Target, the receiver domain of a two-component response regulator from Flavobacteriaceae: MKMIQILIIEDDDVTNFITETKLNEIGLHHIAIVTNGQMGIDYLKGNDCPDLILLDINMPILDGWEFLAAKKRLGLCPNIPIIITTSSGRPEDRFKATTFKDIYEYLEKPVNFDVLQRLLLNLEKKKLEC

Starting binder, a nanobody: QVQLVESGGGLVQAGGSLRLSCAASGFTSNDYDTAWYRQAPGKEREWVAAISSSGSRTKYADSVKGRFTISRDNAKNTVYLQMNSLKPEDTAVYYCYVVKNKKYWGQGTQVTVSA

In silico complex, binder last:
Amino acid sequence: MKMIQILIIEDDDVTNFITETKLNEIGLHHIAIVTNGQMGIDYLKGNDCPDLILLDINMPILDGWEFLAAKKRLGLCPNIPIIITTSSGRPEDRFKATTFKDIYEYLEKPVNFDVLQRLLLNLEKKKLEC
Amino acid sequence: QVQLVESGGGLVQAGGSLRLSCAASGFTSNDYDTAWYRQAPGKEREWVAAISSSGSRTKYADSVKGRFTISRDNAKNTVYLQMNSLKPEDTAVYYCYVVKNKKYWGQGTQVTVSA
Repeated sequence: MKMIQILIIEDDDVTNFITETKLNEIGLHHIAIVTNGQMGIDYLKGNDCPDLILLDINMPILDGWEFLAAKKRLGLCPNIPIIITTSSGRPEDRFKATTFKDIYEYLEKPVNFDVLQRLLLNLEKKKLEC
Repeated sequence: QVQLVESGGGLVQAGGSLRLSCAASGFTSNDYDTAWYRQAPGKEREWVAAISSSGSRTKYADSVKGRFTISRDNAKNTVYLQMNSLKPEDTAVYYCYVVKNKKYWGQGTQVTVSA
């Protein structure tokens, strides 16, 4: 999984440090981190599209749901897989995620990194099969 | 049962040094990253520093870079925060924080820096 570009949209500094450390351990070093949904939109407007977005829902300024809505409305980086992370176990929130086409997976926090690693390997495998 | 216990806080004059310790127990292994947070009276809790489980990666808030050093001794399951050149604005309760299967907080240790 080298050279894959990952965009992390997450406001918690320690969560970002942990996630980046774990991704580095599996050979993923091309990681951009932004700390709110508006910065996420700005990143997608001003940069090449990432190969994957890790999106926290509960953020200040522009939350994860607002980010998804704006990304769809603006047509930014279509078909890039998104893994949602959230502290919510509510079925309503999981159902809401299914209304967005790009959501590959929905993970409750704290993120199990063995699960995340398996998801990343599956995404790499699916890209090669196309 | 997982516990994080901070120690090493106290009263110190500006320009002085303190070393905080965070002793962890109840984890089955030392494969966890550790952070220090602090909370001054009337303010939100803010991140200070983090260290990876191996100790190979460290990161600091801009307000403490060059003055604070985070380190760890995995044989003792202990993470340290060496605080040099202390300023009155460093006065806060300092908390140890770990995210592994869930979020773990210590109870905090008071650091008071007098002018």

Residues are numbered sequentially along each chain, without an antibody numbering scheme. The site is a helical stretch of the target, from Asp13 to Asn24, and its neighboring loops. The binder's Ala35, Tyr37, Trp47 and Tyr97 surround target Val14, its Asp33, Ala50, Ser52, Arg57 and Lys59 gather around target Phe17, and its Val99 meets target Ile18.

All structures and binding outcomes here come from computation, not measurement. Each trial changes the reference, the best design so far.

## Trial 1: Asn101→Val

Asn101, in the binder's CDR3, only grazes target Pro110. The complex bearing Asn101→Val is predicted to be looser than the reference. The variant has no reliable modelled placement, and so faint an original contact does not explain the loss.

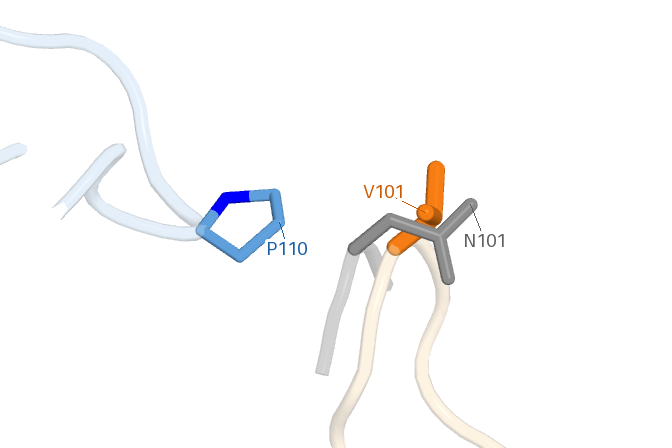
Asn101→Val near target Pro110, with the old side chain gray, the new one orange and the target blue. Only one of the repeated predictions is pictured each time, with dashes for its possible hydrogen bonds; the text follows the consensus of the predictions, so the two can differ.

## Trial 2: Asn101→Trp/Lys102→Met

Both CDR3 residues lie at the fringe of target Pro110. The computed verdict on Asn101→Trp/Lys102→Met is reduced binding. Its position on the target is uncertain. Position 101 may disfavor hydrophobic side chains, although Met102 could also be responsible.

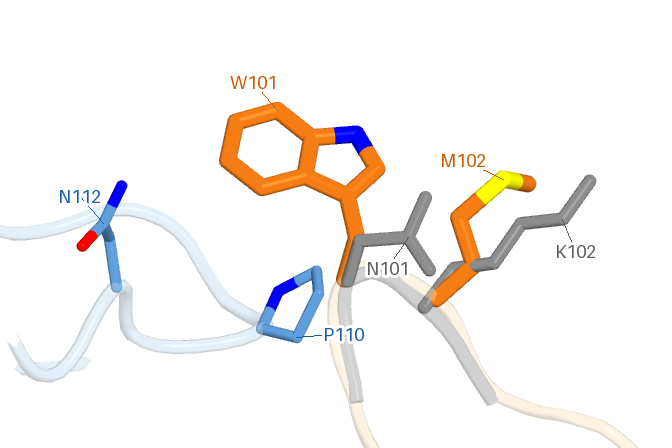
Asn101→Trp/Lys102→Met overlaid on the reference pose, near target Pro110 and Asn112.

## Trial 3: Arg57→Asn/Val99→Phe/Lys102→Gly

Arg57, in CDR2, lies against target Phe17, forms a salt bridge with Glu20 and hydrogen-bonds to Thr21. In CDR3, Val99 touches target Ile18 and Lys102 skims Pro110. Introduced together, these changes are a predicted setback for binding. No dependable structure emerges, and their effects cannot be separated here.

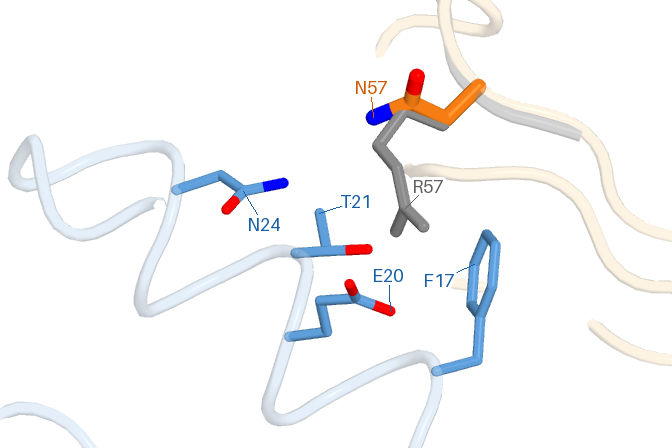
Arg57→Asn overlaid on the reference pose, with target Phe17, Glu20, Thr21 and Asn24.

## Trial 4: Lys103→Tyr

Lys103, in CDR3, makes no consistent contact with the target. The complex bearing Lys103→Tyr is predicted to be far tighter, and this design becomes the reference.

Tyr103 rests against target Lys109 and Pro110. An aromatic face suits both a proline ring and the hydrocarbon stem of a lysine, so the change probably adds an anchor while removing a positive charge near Lys109. Meanwhile, binder Asp33 leaves target Phe17 and forms a salt bridge with Lys22.

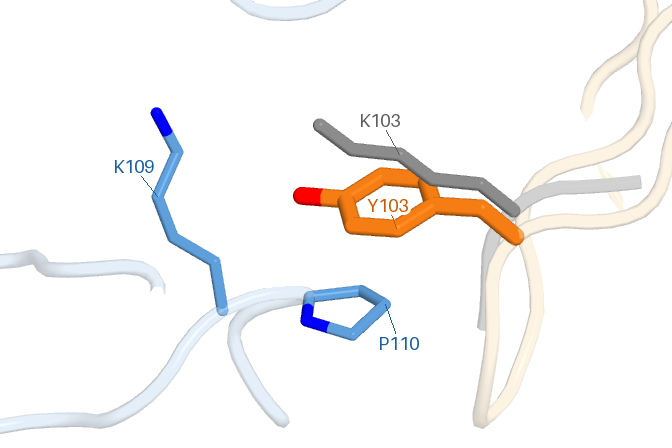
Lys103→Tyr with target Lys109 and Pro110.

## Trial 5: Arg57→Val/Tyr103→Ala

Binder Arg57 now hydrogen-bonds to the backbone of target Phe17, besides engaging Glu20 and Thr21, while Tyr103 covers the Lys109–Pro110 loop. The computed verdict on this pair is greatly reduced binding. The variant cannot be placed with confidence. Valine offers no side-chain hydrogen bonds and alanine has little reach, so either could cause the loss.

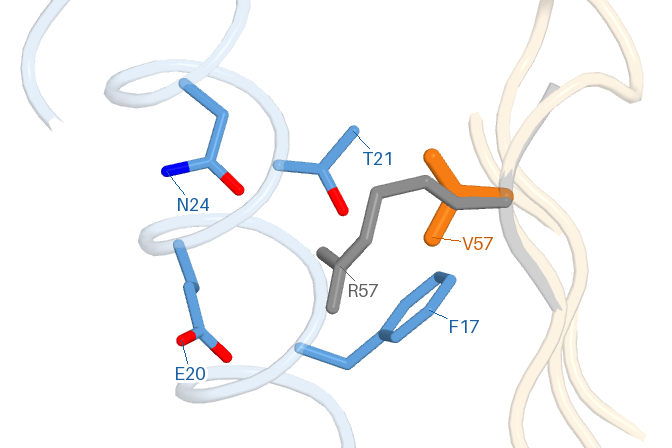
Arg57→Val overlaid on the reference pose, with target Phe17, Glu20, Thr21 and Asn24.

## Trial 6: Ser53→Asn/Thr58→Asp

In CDR2, Ser53 brushes target Lys22 and Thr58 brushes Phe17. Introduced into this binder, the pair is predicted to be neutral, so the reference stays. Asn53 lightly touches target Lys22 and Glu25, and Asp58 remains marginal to Phe17. Both positions seem peripheral enough to tolerate these polar replacements.

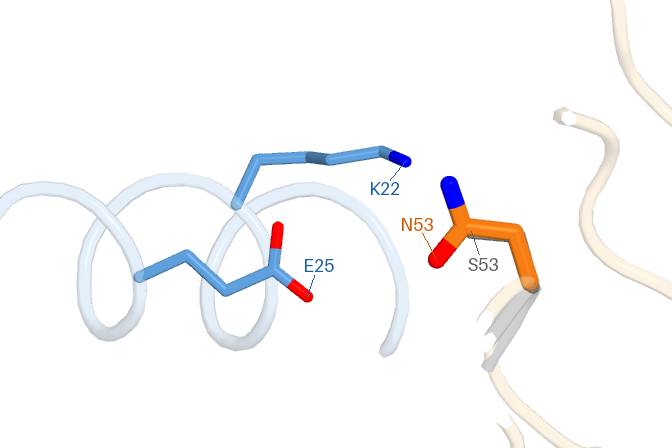
Ser53→Asn with target Lys22 and Glu25.

## Trial 7: Arg57→Ile

This time Arg57, with its packing and polar bonds along target Phe17, Glu20 and Thr21, changes alone. The complex is predicted to be far looser than the reference, with no trustworthy binding geometry. Isoleucine is hydrophobic and branches close to the backbone, which may fit poorly against this partly polar stretch of helix.

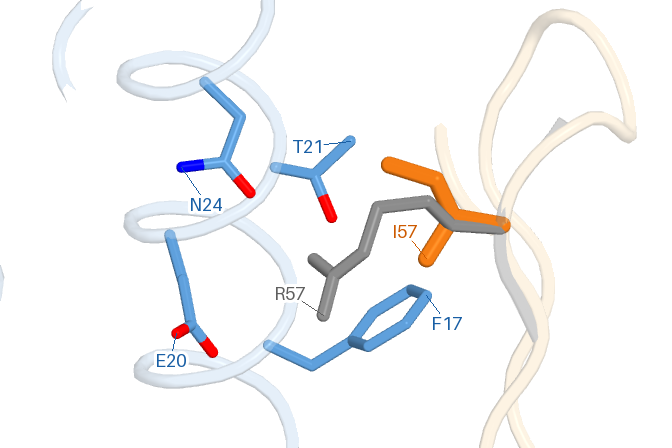
Arg57→Ile overlaid on the reference pose, with target Phe17, Glu20, Thr21 and Asn24.

## Trial 8: Ser52→Asn

Ser52, in CDR2, sits against target Phe17. The computed verdict on Ser52→Asn is essentially unchanged binding, and it is not kept. Asn52 touches both Phe17 and Thr21, while binder Arg57 trades its hydrogen bond to the Phe17 backbone for one to target Asn24. The contacts appear to be rearranged with little net benefit.

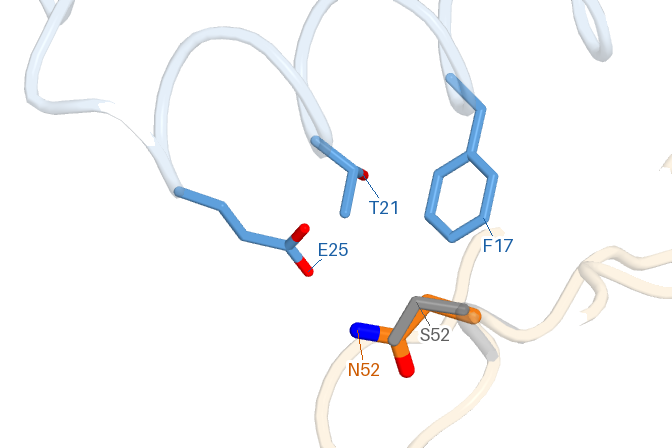
Ser52→Asn with target Phe17, Thr21 and Glu25.

## Trial 9: Ile51→Thr/Arg57→Asn

In CDR2, Ile51 only grazes target Phe17, whereas Arg57 bonds to Phe17, Glu20 and Thr21. Introduced together, these changes are predicted to be neutral, and the reference stands.

Thr51 stays marginal, and Asn57 still lies against Phe17 and Thr21 without arginine's bonds. Binder Trp47 gains a hydrogen bond to target Asp13, while Ser52 loses Phe17. The Glu20 salt bridge is thus dispensable in this setting. Perhaps position 57 mainly needs a polar side chain without the branching of valine or isoleucine.

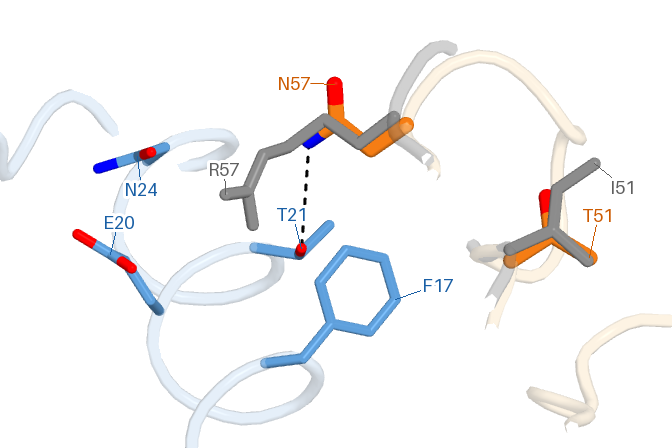
Ile51→Thr/Arg57→Asn with target Phe17, Glu20, Thr21 and Asn24.

## Trial 10: Ile51→Phe/Ser52→Trp/Tyr103→Met

Binder Ile51 and Ser52 border target Phe17, the first only faintly, and Tyr103 lies on Lys109 and Pro110. The complex bearing these changes is predicted to be far looser. No convincing arrangement is found. The large rings may crowd CDR2, or methionine may poorly replace tyrosine's flat face.

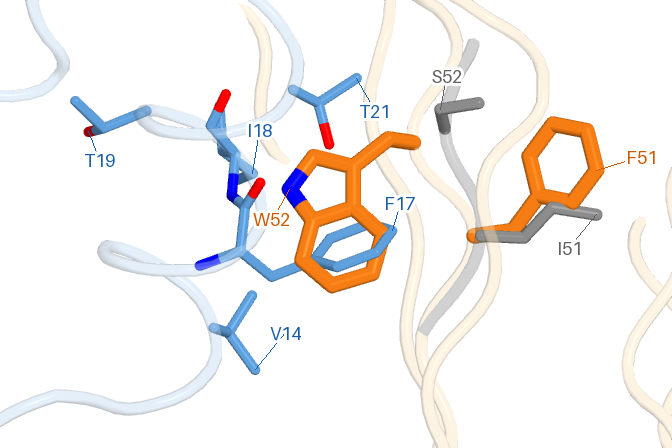
Ile51→Phe/Ser52→Trp overlaid on the reference pose, with target Val14, Phe17, Ile18, Thr19 and Thr21.

## Trial 11: Ala35→Trp/Ala50→Ile

Ala35 in CDR1 meets target Val14, and Ala50 in CDR2 meets Phe17. The computed verdict is sharply reduced binding, with the binder's placement unresolved. These small residues probably leave room for the target's protruding side chains, and enlarging one or both may hold the helix away.

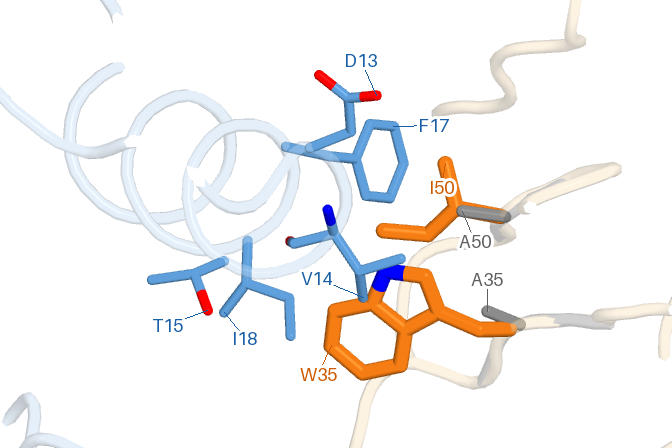
Ala35→Trp/Ala50→Ile overlaid on the reference pose, with target Asp13, Val14, Thr15, Phe17 and Ile18.

## Trial 12: Val99→Phe

In the reference, binder Val99 nestles against target Ile18 and Pro110. Introduced alone, Val99→Phe is a large predicted setback. The model gives no secure pose, but a ring may simply be too big for the space between helix and loop. This could also account for trial 3.

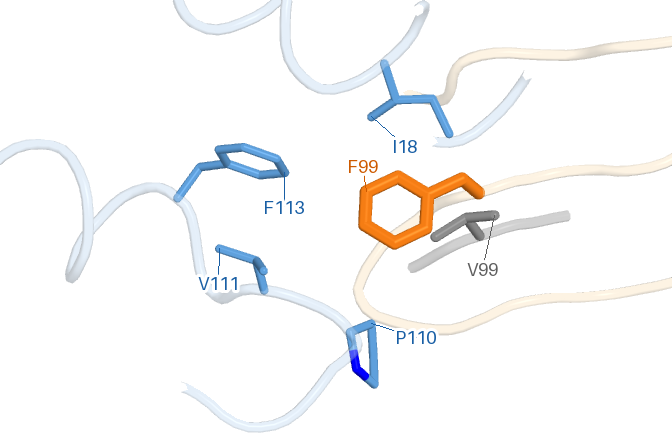
Val99→Phe overlaid on the reference pose, with target Ile18, Pro110, Val111 and Phe113.

## Trial 13: Asp33→Asn

Asp33, in CDR1, touches target Ile18 and forms a salt bridge with Lys22. The complex bearing Asp33→Asn is predicted to be much looser, and its geometry is uncertain. Asparagine keeps the size but drops the charge, so it presumably gives up the salt bridge and offers nothing in exchange.

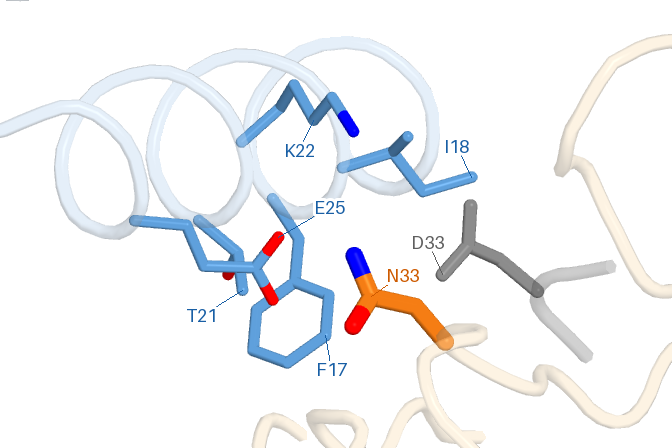
Asp33→Asn overlaid on the reference pose, with target Phe17, Ile18, Thr21, Lys22 and Glu25.

## Trial 14: Ser29→Asp/Asp33→Phe

In CDR1, Ser29 has no lasting target contact, while Asp33 engages Ile18 and Lys22. The computed verdict is improved binding, and both changes enter the reference.

Asp29 stays off the target. Phe33 spreads across target Phe17, Ile18, Thr21 and Lys22, as binder Ser52 loses Phe17. Unlike asparagine, the ring plausibly repays the lost salt bridge by burying hydrophobic surface, although the contribution of Asp29 is not isolated.

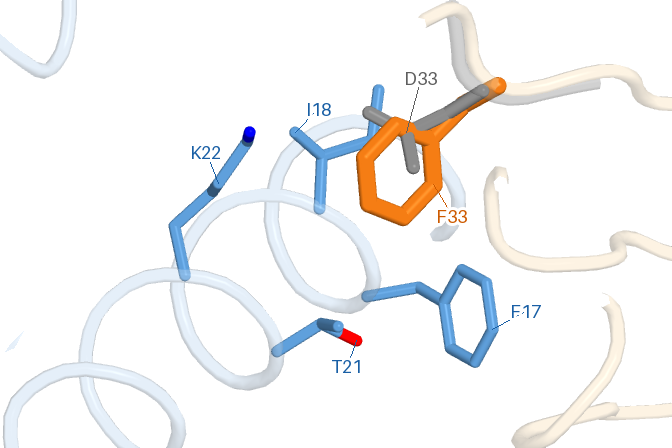
Asp33→Phe with target Phe17, Ile18, Thr21 and Lys22.

## Trial 15: Phe33→Leu/Tyr97→Ile/Tyr103→Arg

Binder Phe33 covers the target helix from Phe17 to Lys22, Tyr97 in CDR3 touches Val14, and Tyr103 meets Lys109 and Pro110. Introduced together, these changes are a severe predicted setback. The binder has no well-defined placement. Losing the aromatic faces probably costs packing, and Arg103 may repel target Lys109, but no single change can be blamed.

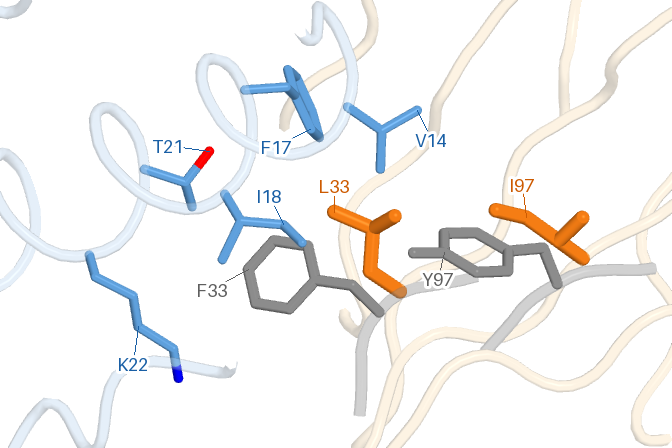
Phe33→Leu/Tyr97→Ile overlaid on the reference pose, with target Val14, Phe17, Ile18, Thr21 and Lys22.

## Trial 16: Ser56→Asp/Lys59→Ile/Asn101→Asp

In CDR2, Ser56 makes no regular target contact and Lys59 leans on target Phe17. In CDR3, Asn101 skims Pro110. The resulting complex is predicted to be tighter, and all three changes are kept.

Ile59 retains the Phe17 contact, Asp56 stays clear and Asp101 remains at the edge of Pro110. Binder Trp47 and Arg57 gain hydrogen bonds to target Asp13 and Asn24, respectively, while Ala35 and Tyr97 lose Val14. Isoleucine may suit the aromatic ring better than a charged lysine, but the gain belongs to the combination.

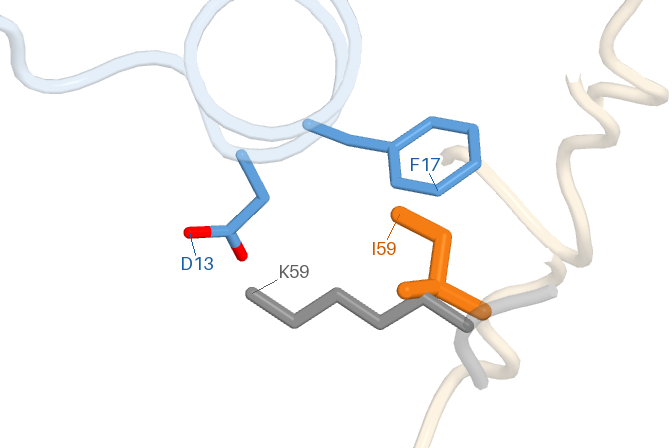
Lys59→Ile with target Asp13 and Phe17.

## What this target wants

The best design carries Ser29→Asp/Asp33→Phe/Ser56→Asp/Lys59→Ile/Asn101→Asp/Lys103→Tyr. It is predicted to bind far better than the starting binder, with a confidently modelled interface.

Its sequence: QVQLVESGGGLVQAGGSLRLSCAASGFTDNDYFTAWYRQAPGKEREWVAAISSSGDRTIYADSVKGRFTISRDNAKNTVYLQMNSLKPEDTAVYYCYVVKDKYYWGQGTQVTVSA

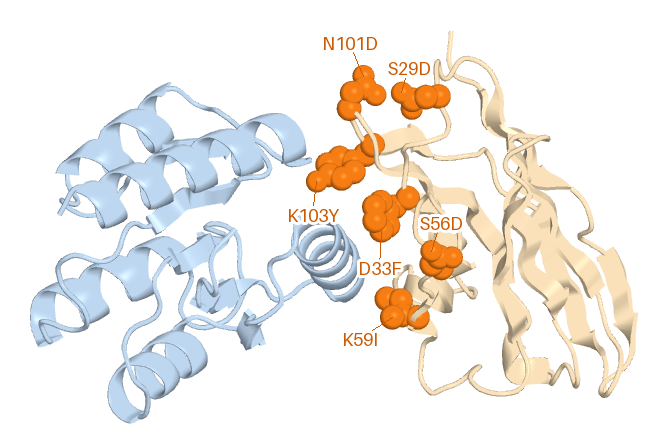
The final complex, with the target pale blue, the binder pale orange and the side chains that differ from the start as orange spheres.

The predictions favor hydrophobic cover for the target's helix, together with an aromatic contact on its Lys109–Pro110 loop. Binder Tyr103 supplies the latter and is the only gain traced to a single change. Phe33, Ala50 and Ile59 surround target Phe17, compact Val99 fits between Ile18 and Pro110, and framework Tyr37 and Trp47 cover Val14.

Polar groups suit the rim. In the final model, binder Asp31 forms a salt bridge with target Lys22, Trp47 hydrogen-bonds to Asp13, and Arg57 to Thr21 and Asn24. Position 57 also tolerates asparagine, at least alongside Thr51.

The predictions argue against isoleucine at binder position 57, phenylalanine at 99, valine at 101 and asparagine at 33. Less certainly, because these changes come in groups, they discourage added bulk at 35 and 50, large rings at 51 and 52, and nonaromatic residues at 103.